# Changing a nanobody's side chains against a Synechococcus transcriptional regulator

The target is a putative transcriptional regulator from Synechococcus sp. PCC 7502.

Target sequence: MVTSHQSAKLIKELRYRLGMTQEQFAVQLGVTVSAVNRWENGKVQPSPLALRAMEYLANKDHAMADA

Starting nanobody, numbered sequentially along the chain: EVQLQASGGGLVQAGGSLRLSCAASGRTSSILLTAWFRQAPGKEREFVTAISQLSGRTSYTDSVKGRFTISRDNAKNTVYLEMNSLKPEDTAVYYCATAKAVGDRLGRVTGDYDYWGQGTQVTVSS

In silico complex, binder last:
């Protein structure tokens, strides 16, 4: 709850780095767009499973072409 | 562009404790993995521990398990290394490093890391 705001910044920065809309990000993670929107607005903390999935998306092999 | 400042090193007797700090500035929202490495004289820089900024998962090299604890304070953009039961073999310059990606094994080699801090000396006397 209190930490939801801190996760929101990390999540939004990751999504931007990947060049994804909230909808695209939700598809990649297997969640609703509403869930992504609520994470990024600090309304709810992602589940441990969702956080793990985000780590896979951020993996250097997938992320190295973002820049 | 991330800047890292490691601090908290010093001289301590065997069995003692120290707490190292790695303060990050710049584009800190890009940091997804933070690690501590150490380098003793005449040796290569070796992995000590890492923490994922997304999940909070941690990894430790075997020689420090049960003695060292990595933790984070996201409000201060700072990662800590609490070192207890220090031994002379822990003597080294300690470096913090960060990465924009989190591998399944949390990055065990220097090449996994994008930004490096200046080291802080830890000396453990017998």

All structures and shifts in binding described here are a computational model's predictions, not measurements.

## 1. V109K

The mutant V109K ranks better than the starting design. Neither the old valine nor the new lysine, in the binder's CDR3, holds a steady contact with the target. The difference appears earlier in the loop, where binder V102 and G103 gain backbone hydrogen bonds to target N59. The lysine may therefore act indirectly, by influencing how CDR3 settles. This mutant becomes the parent, the design on which further changes are made.

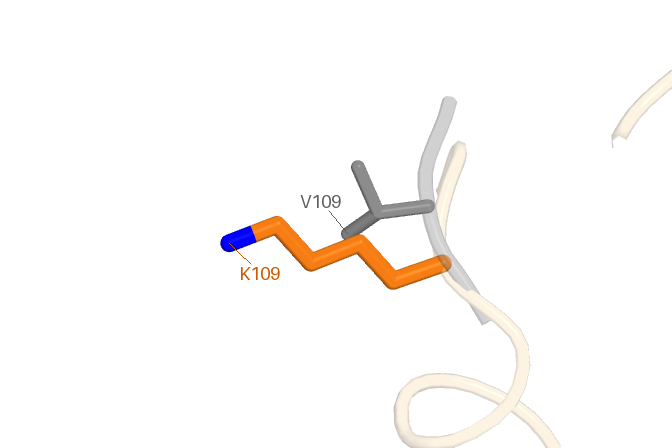
V109K, with the old side chain gray and the new one orange; target residues, blue in close-ups, are too distant to be drawn here. Only one of the repeated predictions is pictured each time, with dashes for its possible hydrogen bonds; a bond that most other predictions lack is treated as absent in the text.

## 2. V102K

Predicted affinity falls sharply with V102K. In the parent, this CDR3 valine rests against target E55 while its backbone bonds to target N59. A lysine might seem a good partner for the glutamate, but the model cannot place the mutant on the target with confidence. The site plausibly suits a compact side chain better than a long, charged one. V102 stays.

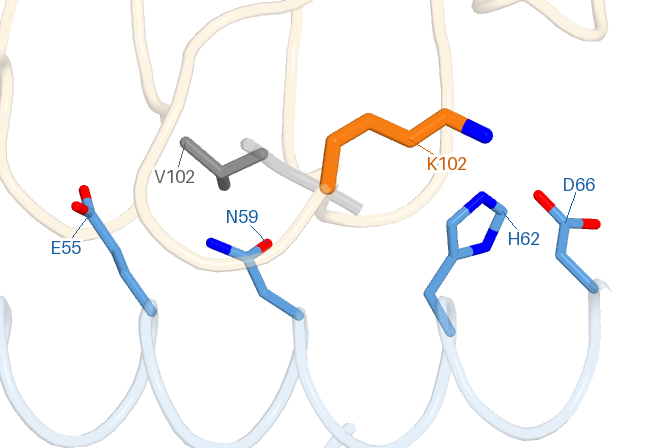
V102K laid onto the parent's pose, with target E55, N59, H62 and D66.

## 3. D104S

D104S, also in CDR3, ranks lower than the parent. The aspartate, which forms a salt bridge with target R52 in the starting design, only grazes target N59 in the parent, and serine finds no steady partner. Binder Q53 gains contact with target L10, but binder V102 loses its backbone bond to N59. The aspartate may help hold the loop in shape, and it is retained.

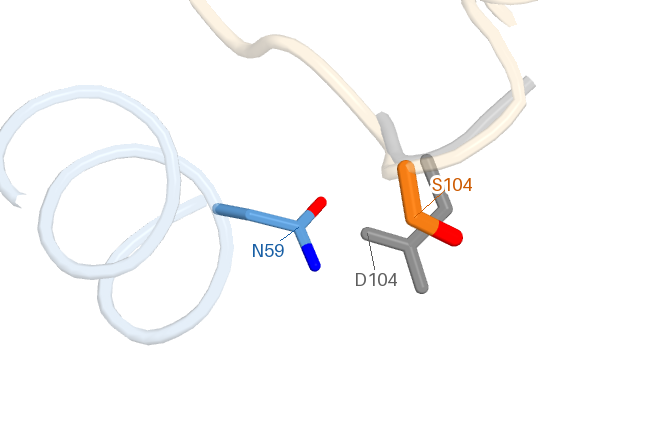
D104S beside target N59.

## 4. S30Q/L54T

The calculation strongly disfavors S30Q/L54T. In the parent, S30 in CDR1 makes a backbone hydrogen bond to target R17, and L54 in CDR2 lies against target M54 and E55. The mutant has no reliable predicted placement. Trading leucine for a shorter, more polar threonine could cost hydrophobic packing, but its effect cannot be separated from that of S30Q. Neither change is kept.

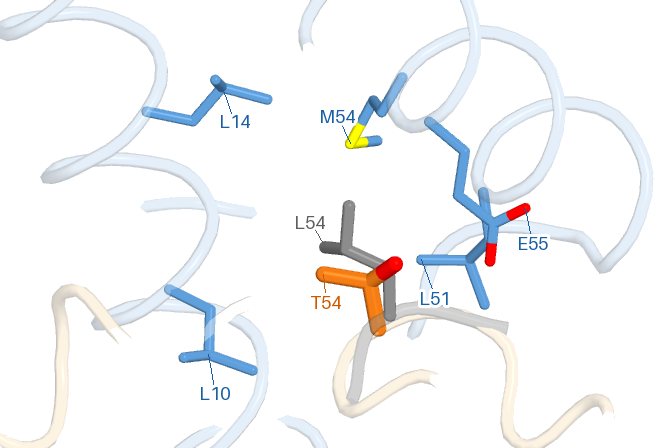
L54T superimposed on the parent's pose, with target L10, L14, L51, M54 and E55.

## 5. S52D/D104R

S52D/D104R ranks far worse than the parent. Binder S52, in CDR2, normally hydrogen-bonds to target E55, while binder D104 brushes target N59. With no trustworthy pose for the mutant, its contacts are unknown. Aspartate would replace a hydrogen-bond donor with a negative charge beside a glutamate, a likely penalty, though the charge reversal in CDR3 may also matter. The parent is unchanged.

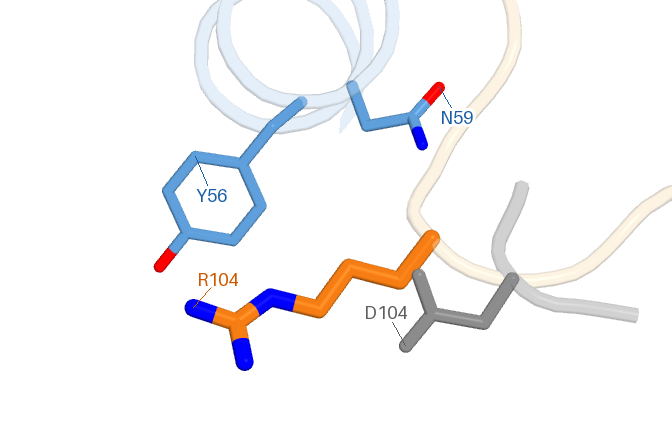
D104R laid onto the parent's pose, near target Y56 and N59.

## 6. S52T/L54V

With S52T/L54V, both in CDR2, predicted affinity falls steeply. Locally, little looks amiss: threonine keeps the hydrogen bond to target E55, and valine touches target L10 and L51 as well as M54 and E55.

However, the whole binder shifts. Its L32 and S55 gain packing, but its R27 loses a salt bridge with target E13, and its S29 and N74 come away from target K9 and Q6. Both new side chains branch close to the backbone, which may reseat CDR2 at the expense of contacts elsewhere. The pair is dropped.

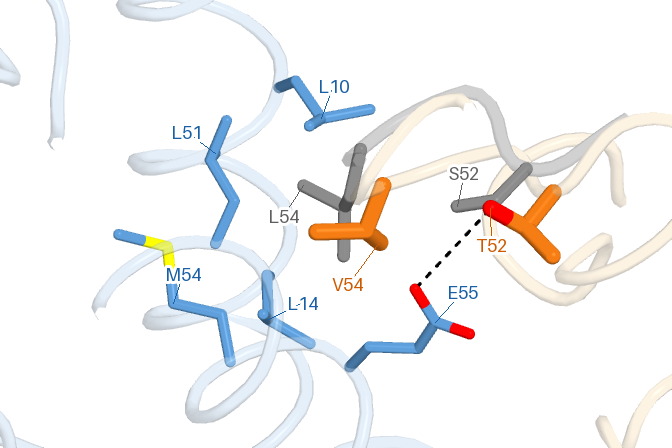
S52T/L54V with target L10, L14, L51, M54 and E55.

## 7. S55T/G107T

S55T/G107T is favored by the calculation. In CDR2, the old serine bonds to target E55 through both backbone and side chain. Threonine keeps a side-chain hydrogen bond and, with its extra methyl group, nestles against target L51, R52 and E55.

In CDR3, T107 reaches target M64, where glycine had no steady contact. Binder D112 also gains contact with M64 and a hydrogen bond to the backbone of target A65. Either change could account for the improvement, and both join V109K in the new parent.

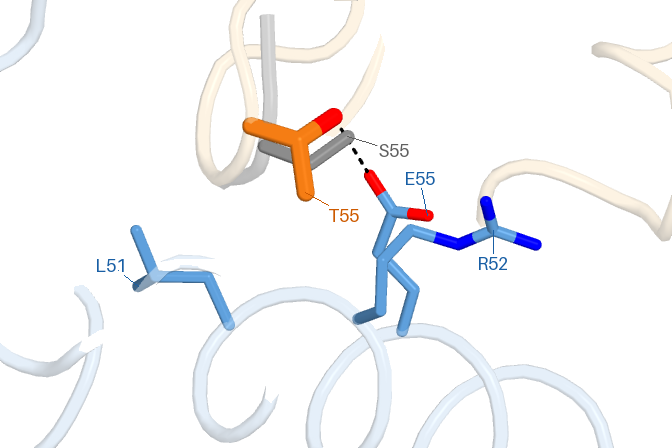
S55T with target L51, R52 and E55.

## 8. T28P

T28P ranks about level with the parent. Threonine and proline alike only skim target L10 from this CDR1 position. Binder N74, in the framework, loses a backbone hydrogen bond to target Q6 at no evident net cost. Proline appears tolerated here, but it brings no advantage and is not carried forward.

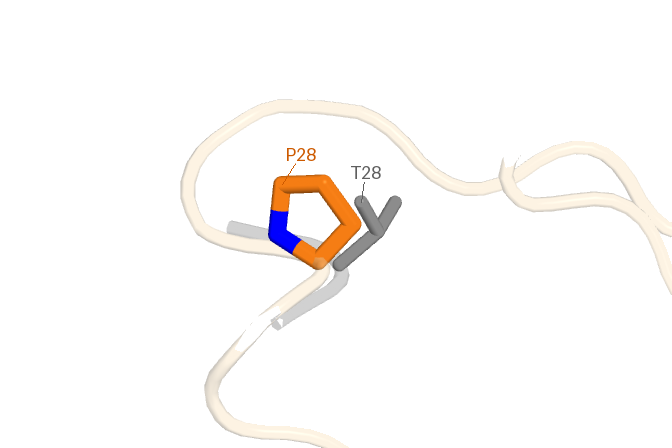
T28P, with no target residue near enough to be drawn.

## 9. T107V/K109D

The mutant T107V/K109D ranks far lower. In the current parent, binder T107 touches target M64 and binder K109 forms a salt bridge with target D66. Valine loses the first contact, and aspartate turns the second into a meeting of like charges.

Binder V102 and G103 also lose their backbone bonds to target N59, and binder D112 leaves M64. A regained salt bridge from binder D104 to target R52 does not compensate. Repulsion may unsettle CDR3, although the valine could share the blame. T107 and K109 remain.

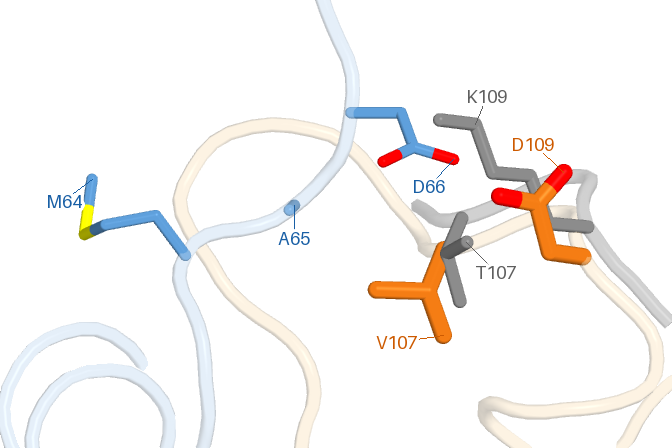
T107V/K109D with target M64, A65 and D66.

## 10. S29G/S52K

S29G/S52K is heavily disfavored. Binder S29, in CDR1, lies against target K9 and hydrogen-bonds to target E13, whereas glycine makes only glancing contacts. Binder K52 forms a salt bridge with target E55 in place of the serine's hydrogen bond, but the pose shifts. Binder R27 and R57 lose their salt bridges with target E13 and E55, and binder T55 parts from target R52. A new charge pair seems a poor trade for established contacts, though neither change is tested alone. Both are discarded.

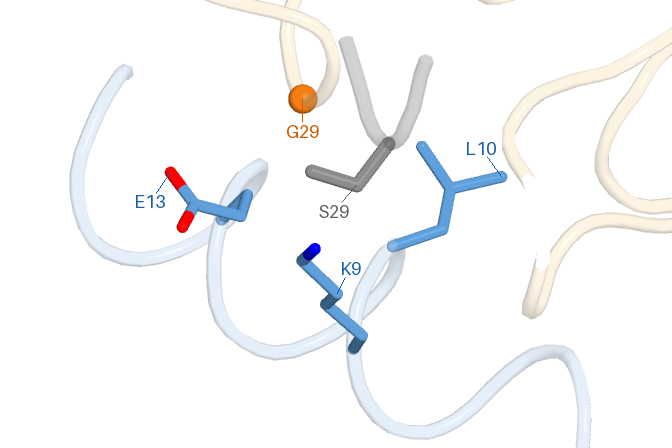
S29G with target K9, L10 and E13.

## 11. G111N

Predicted affinity is essentially unchanged by G111N. This CDR3 glycine is only just within reach of target A65, and asparagine makes no lasting contact. The position seems to have room for the side chain without offering it a partner. The parent keeps G111.

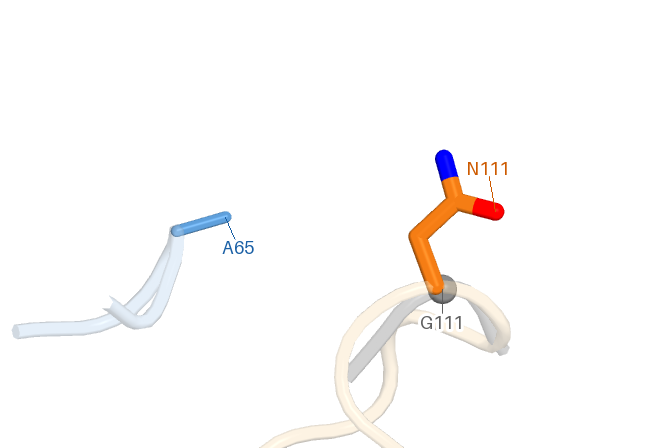
G111N near target A65.

## 12. Q53M

Q53M, in CDR2, ranks higher than the parent. Both glutamine and methionine make only faint contact with target V2 and L10, so the contacts do not explain the gain. A nonpolar side chain may be more at home near these hydrophobic residues than an amide, but that is conjecture. The parent now carries Q53M/S55T/G107T/V109K.

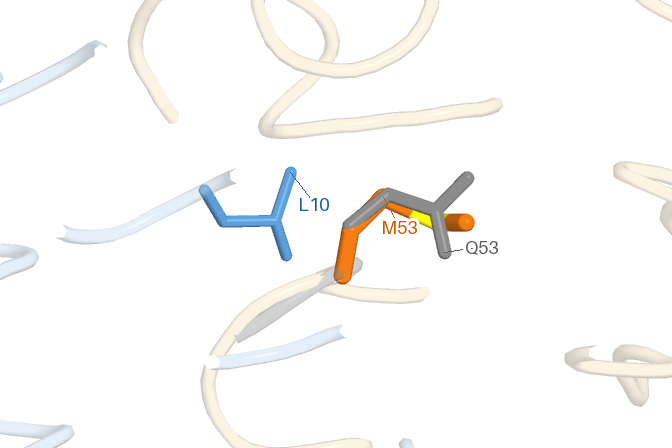
Q53M beside target L10.

## 13. T55W/K100Y

T55W/K100Y brings a large fall in predicted affinity. In the parent, binder T55 fits against target L51, R52 and E55 and hydrogen-bonds to E55, while K100 in CDR3 makes a backbone bond to target R17. The model finds no convincing arrangement for the mutant. Tryptophan lacks the hydroxyl shared by serine and threonine and may be too bulky, but the tyrosine's part is unknown. Neither is adopted.

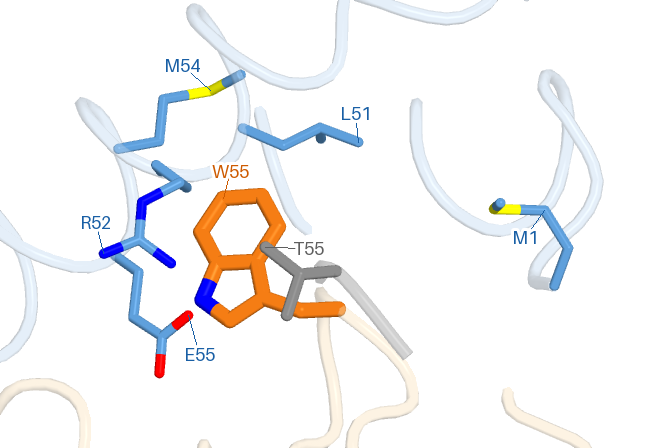
T55W overlaid on the parent's pose, with target M1, L51, R52, M54 and E55.

## 14. L54Y

L54Y ranks much worse than the parent. The binder's leucine sits among target L10, M54 and E55, and tyrosine extends to target L14 and A58 as well. The pose moves, giving binder L32 new packing and binder K100 a salt bridge with target D66. In exchange, binder S29 leaves target K9, and binder T55 and K100 lose their hydrogen bonds to target E55 and R17.

Together with the paired changes that put threonine or valine here, this suggests that leucine's size and shape help seat the binder. L54 stays.

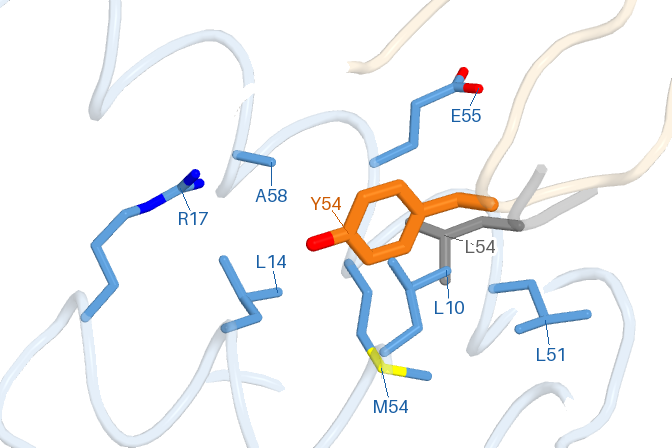
L54Y among target L10, L14, R17, L51, M54, E55 and A58.

## 15. R57H

The calculation disfavors R57H. This CDR2 arginine sits close to the like charge of target R52, but also forms a salt bridge with target E55. The shorter, mostly neutral histidine gives up the bridge and scarcely reaches R52, and binder T55 loses its own contact with R52. The attraction to E55 appears to be worth more than relief from the repulsion, and R57 is kept.

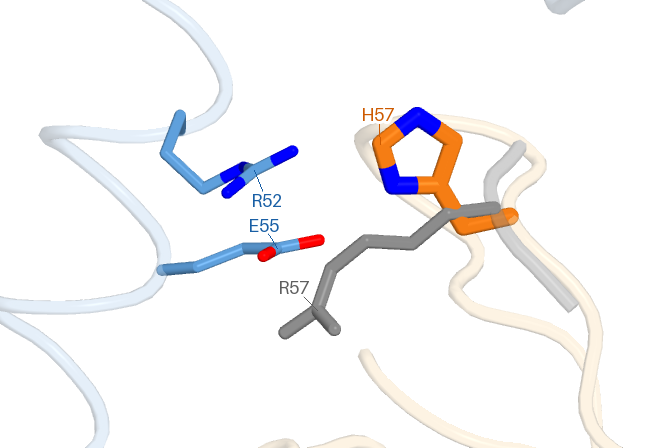
R57H with target R52 and E55.

## 16. A101P/K109V

A101P/K109V, both in CDR3, ranks far below the parent. There, binder A101 rests on target H62, and binder K109 now only brushes target A65. The mutant cannot be confidently positioned. Proline restricts the backbone just before the residues that bond to target N59, and K109V undoes an earlier favorable change, so both may contribute. The parent stands.

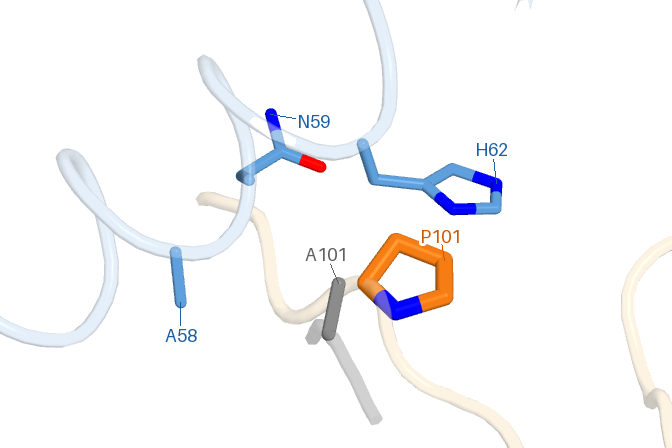
A101P laid onto the parent's pose, with target A58, N59 and H62.

## 17. A101L

Predicted affinity drops a long way with A101L. Leucine touches target H62 just as alanine does, but the neighboring binder residues V102 and G103 lose their backbone bonds to target N59. The larger side chain probably displaces this stretch of CDR3 from the target helix. Alanine is retained.

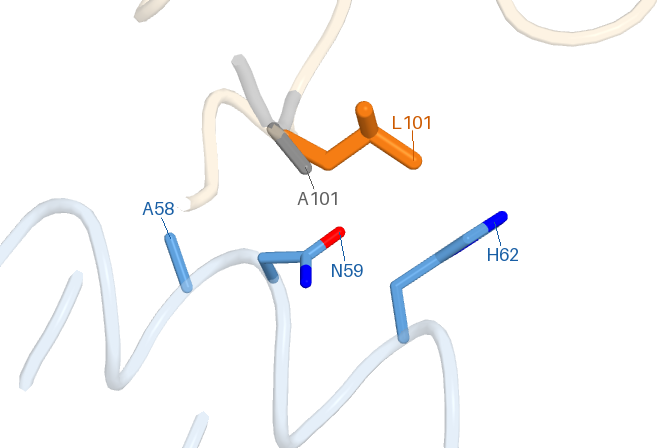
A101L with target A58, N59 and H62.

## 18. G103R

G103R is strongly disfavored by the calculation. The binder's glycine makes a backbone hydrogen bond to target N59. Arginine merely leans against that residue, and binder V102 loses its bond to N59 too. Glycine's small size and conformational freedom may be what lets the backbone approach so closely. The change is not kept.

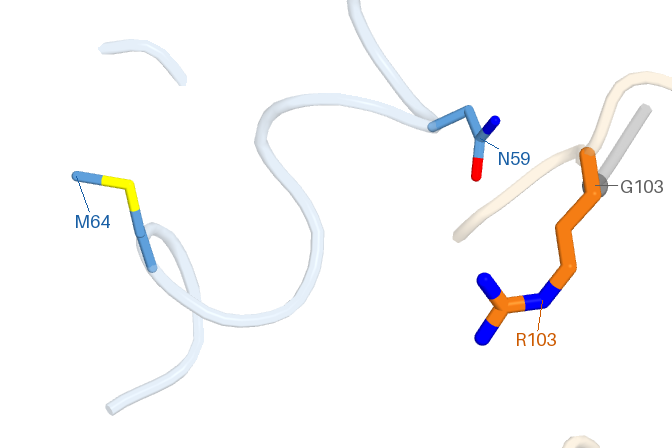
G103R with target N59 and M64.

## The resulting design

The best design overall is Q53M/S55T/G107T/V109K. It ranks far better than the starting nanobody, and its interface is predicted with confidence.

Final sequence: EVQLQASGGGLVQAGGSLRLSCAASGRTSSILLTAWFRQAPGKEREFVTAISMLTGRTSYTDSVKGRFTISRDNAKNTVYLEMNSLKPEDTAVYYCATAKAVGDRLTRKTGDYDYWGQGTQVTVSS

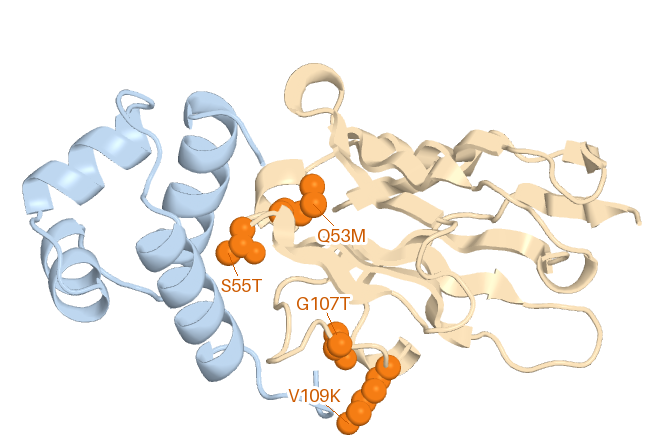
The whole final complex, with the target pale blue, the binder pale orange and the side chains that differ from the start as orange spheres.

## What this target wants from a binder

The predictions favor a CDR2 that surrounds target E55 with hydrogen-bond donors and a positive charge: serine at binder position 52, a small hydroxyl-bearing residue such as threonine at 55, and arginine at 57. Leucine at 54 supplies hydrophobic contact with target L10 and M54, and methionine is preferred to glutamine at 53.

In CDR3, they favor the compact run of A101, V102 and G103, which rests on target H62 and E55 and offers backbone hydrogen bonds to target N59. Lysine is preferred to valine at binder position 109, although its direct contacts vary between models, and T107 is favored only as tested, together with T55. Around this core, binder R27 pairs with target E13, binder S29 meets target K9, and binder K100 and D112 hydrogen-bond to target R17 and A65.

The predictions disfavor larger side chains at binder positions 101 to 103, tyrosine at 54, histidine at 57 and serine at 104. Mutants with a charge at 52, a shorter branched residue at 54, tryptophan at 55 or aspartate at 109 also rank far lower, though each carries a second change. Above all, they disfavor new contacts that come at the cost of shifting the binder or breaking its backbone bonds to target N59.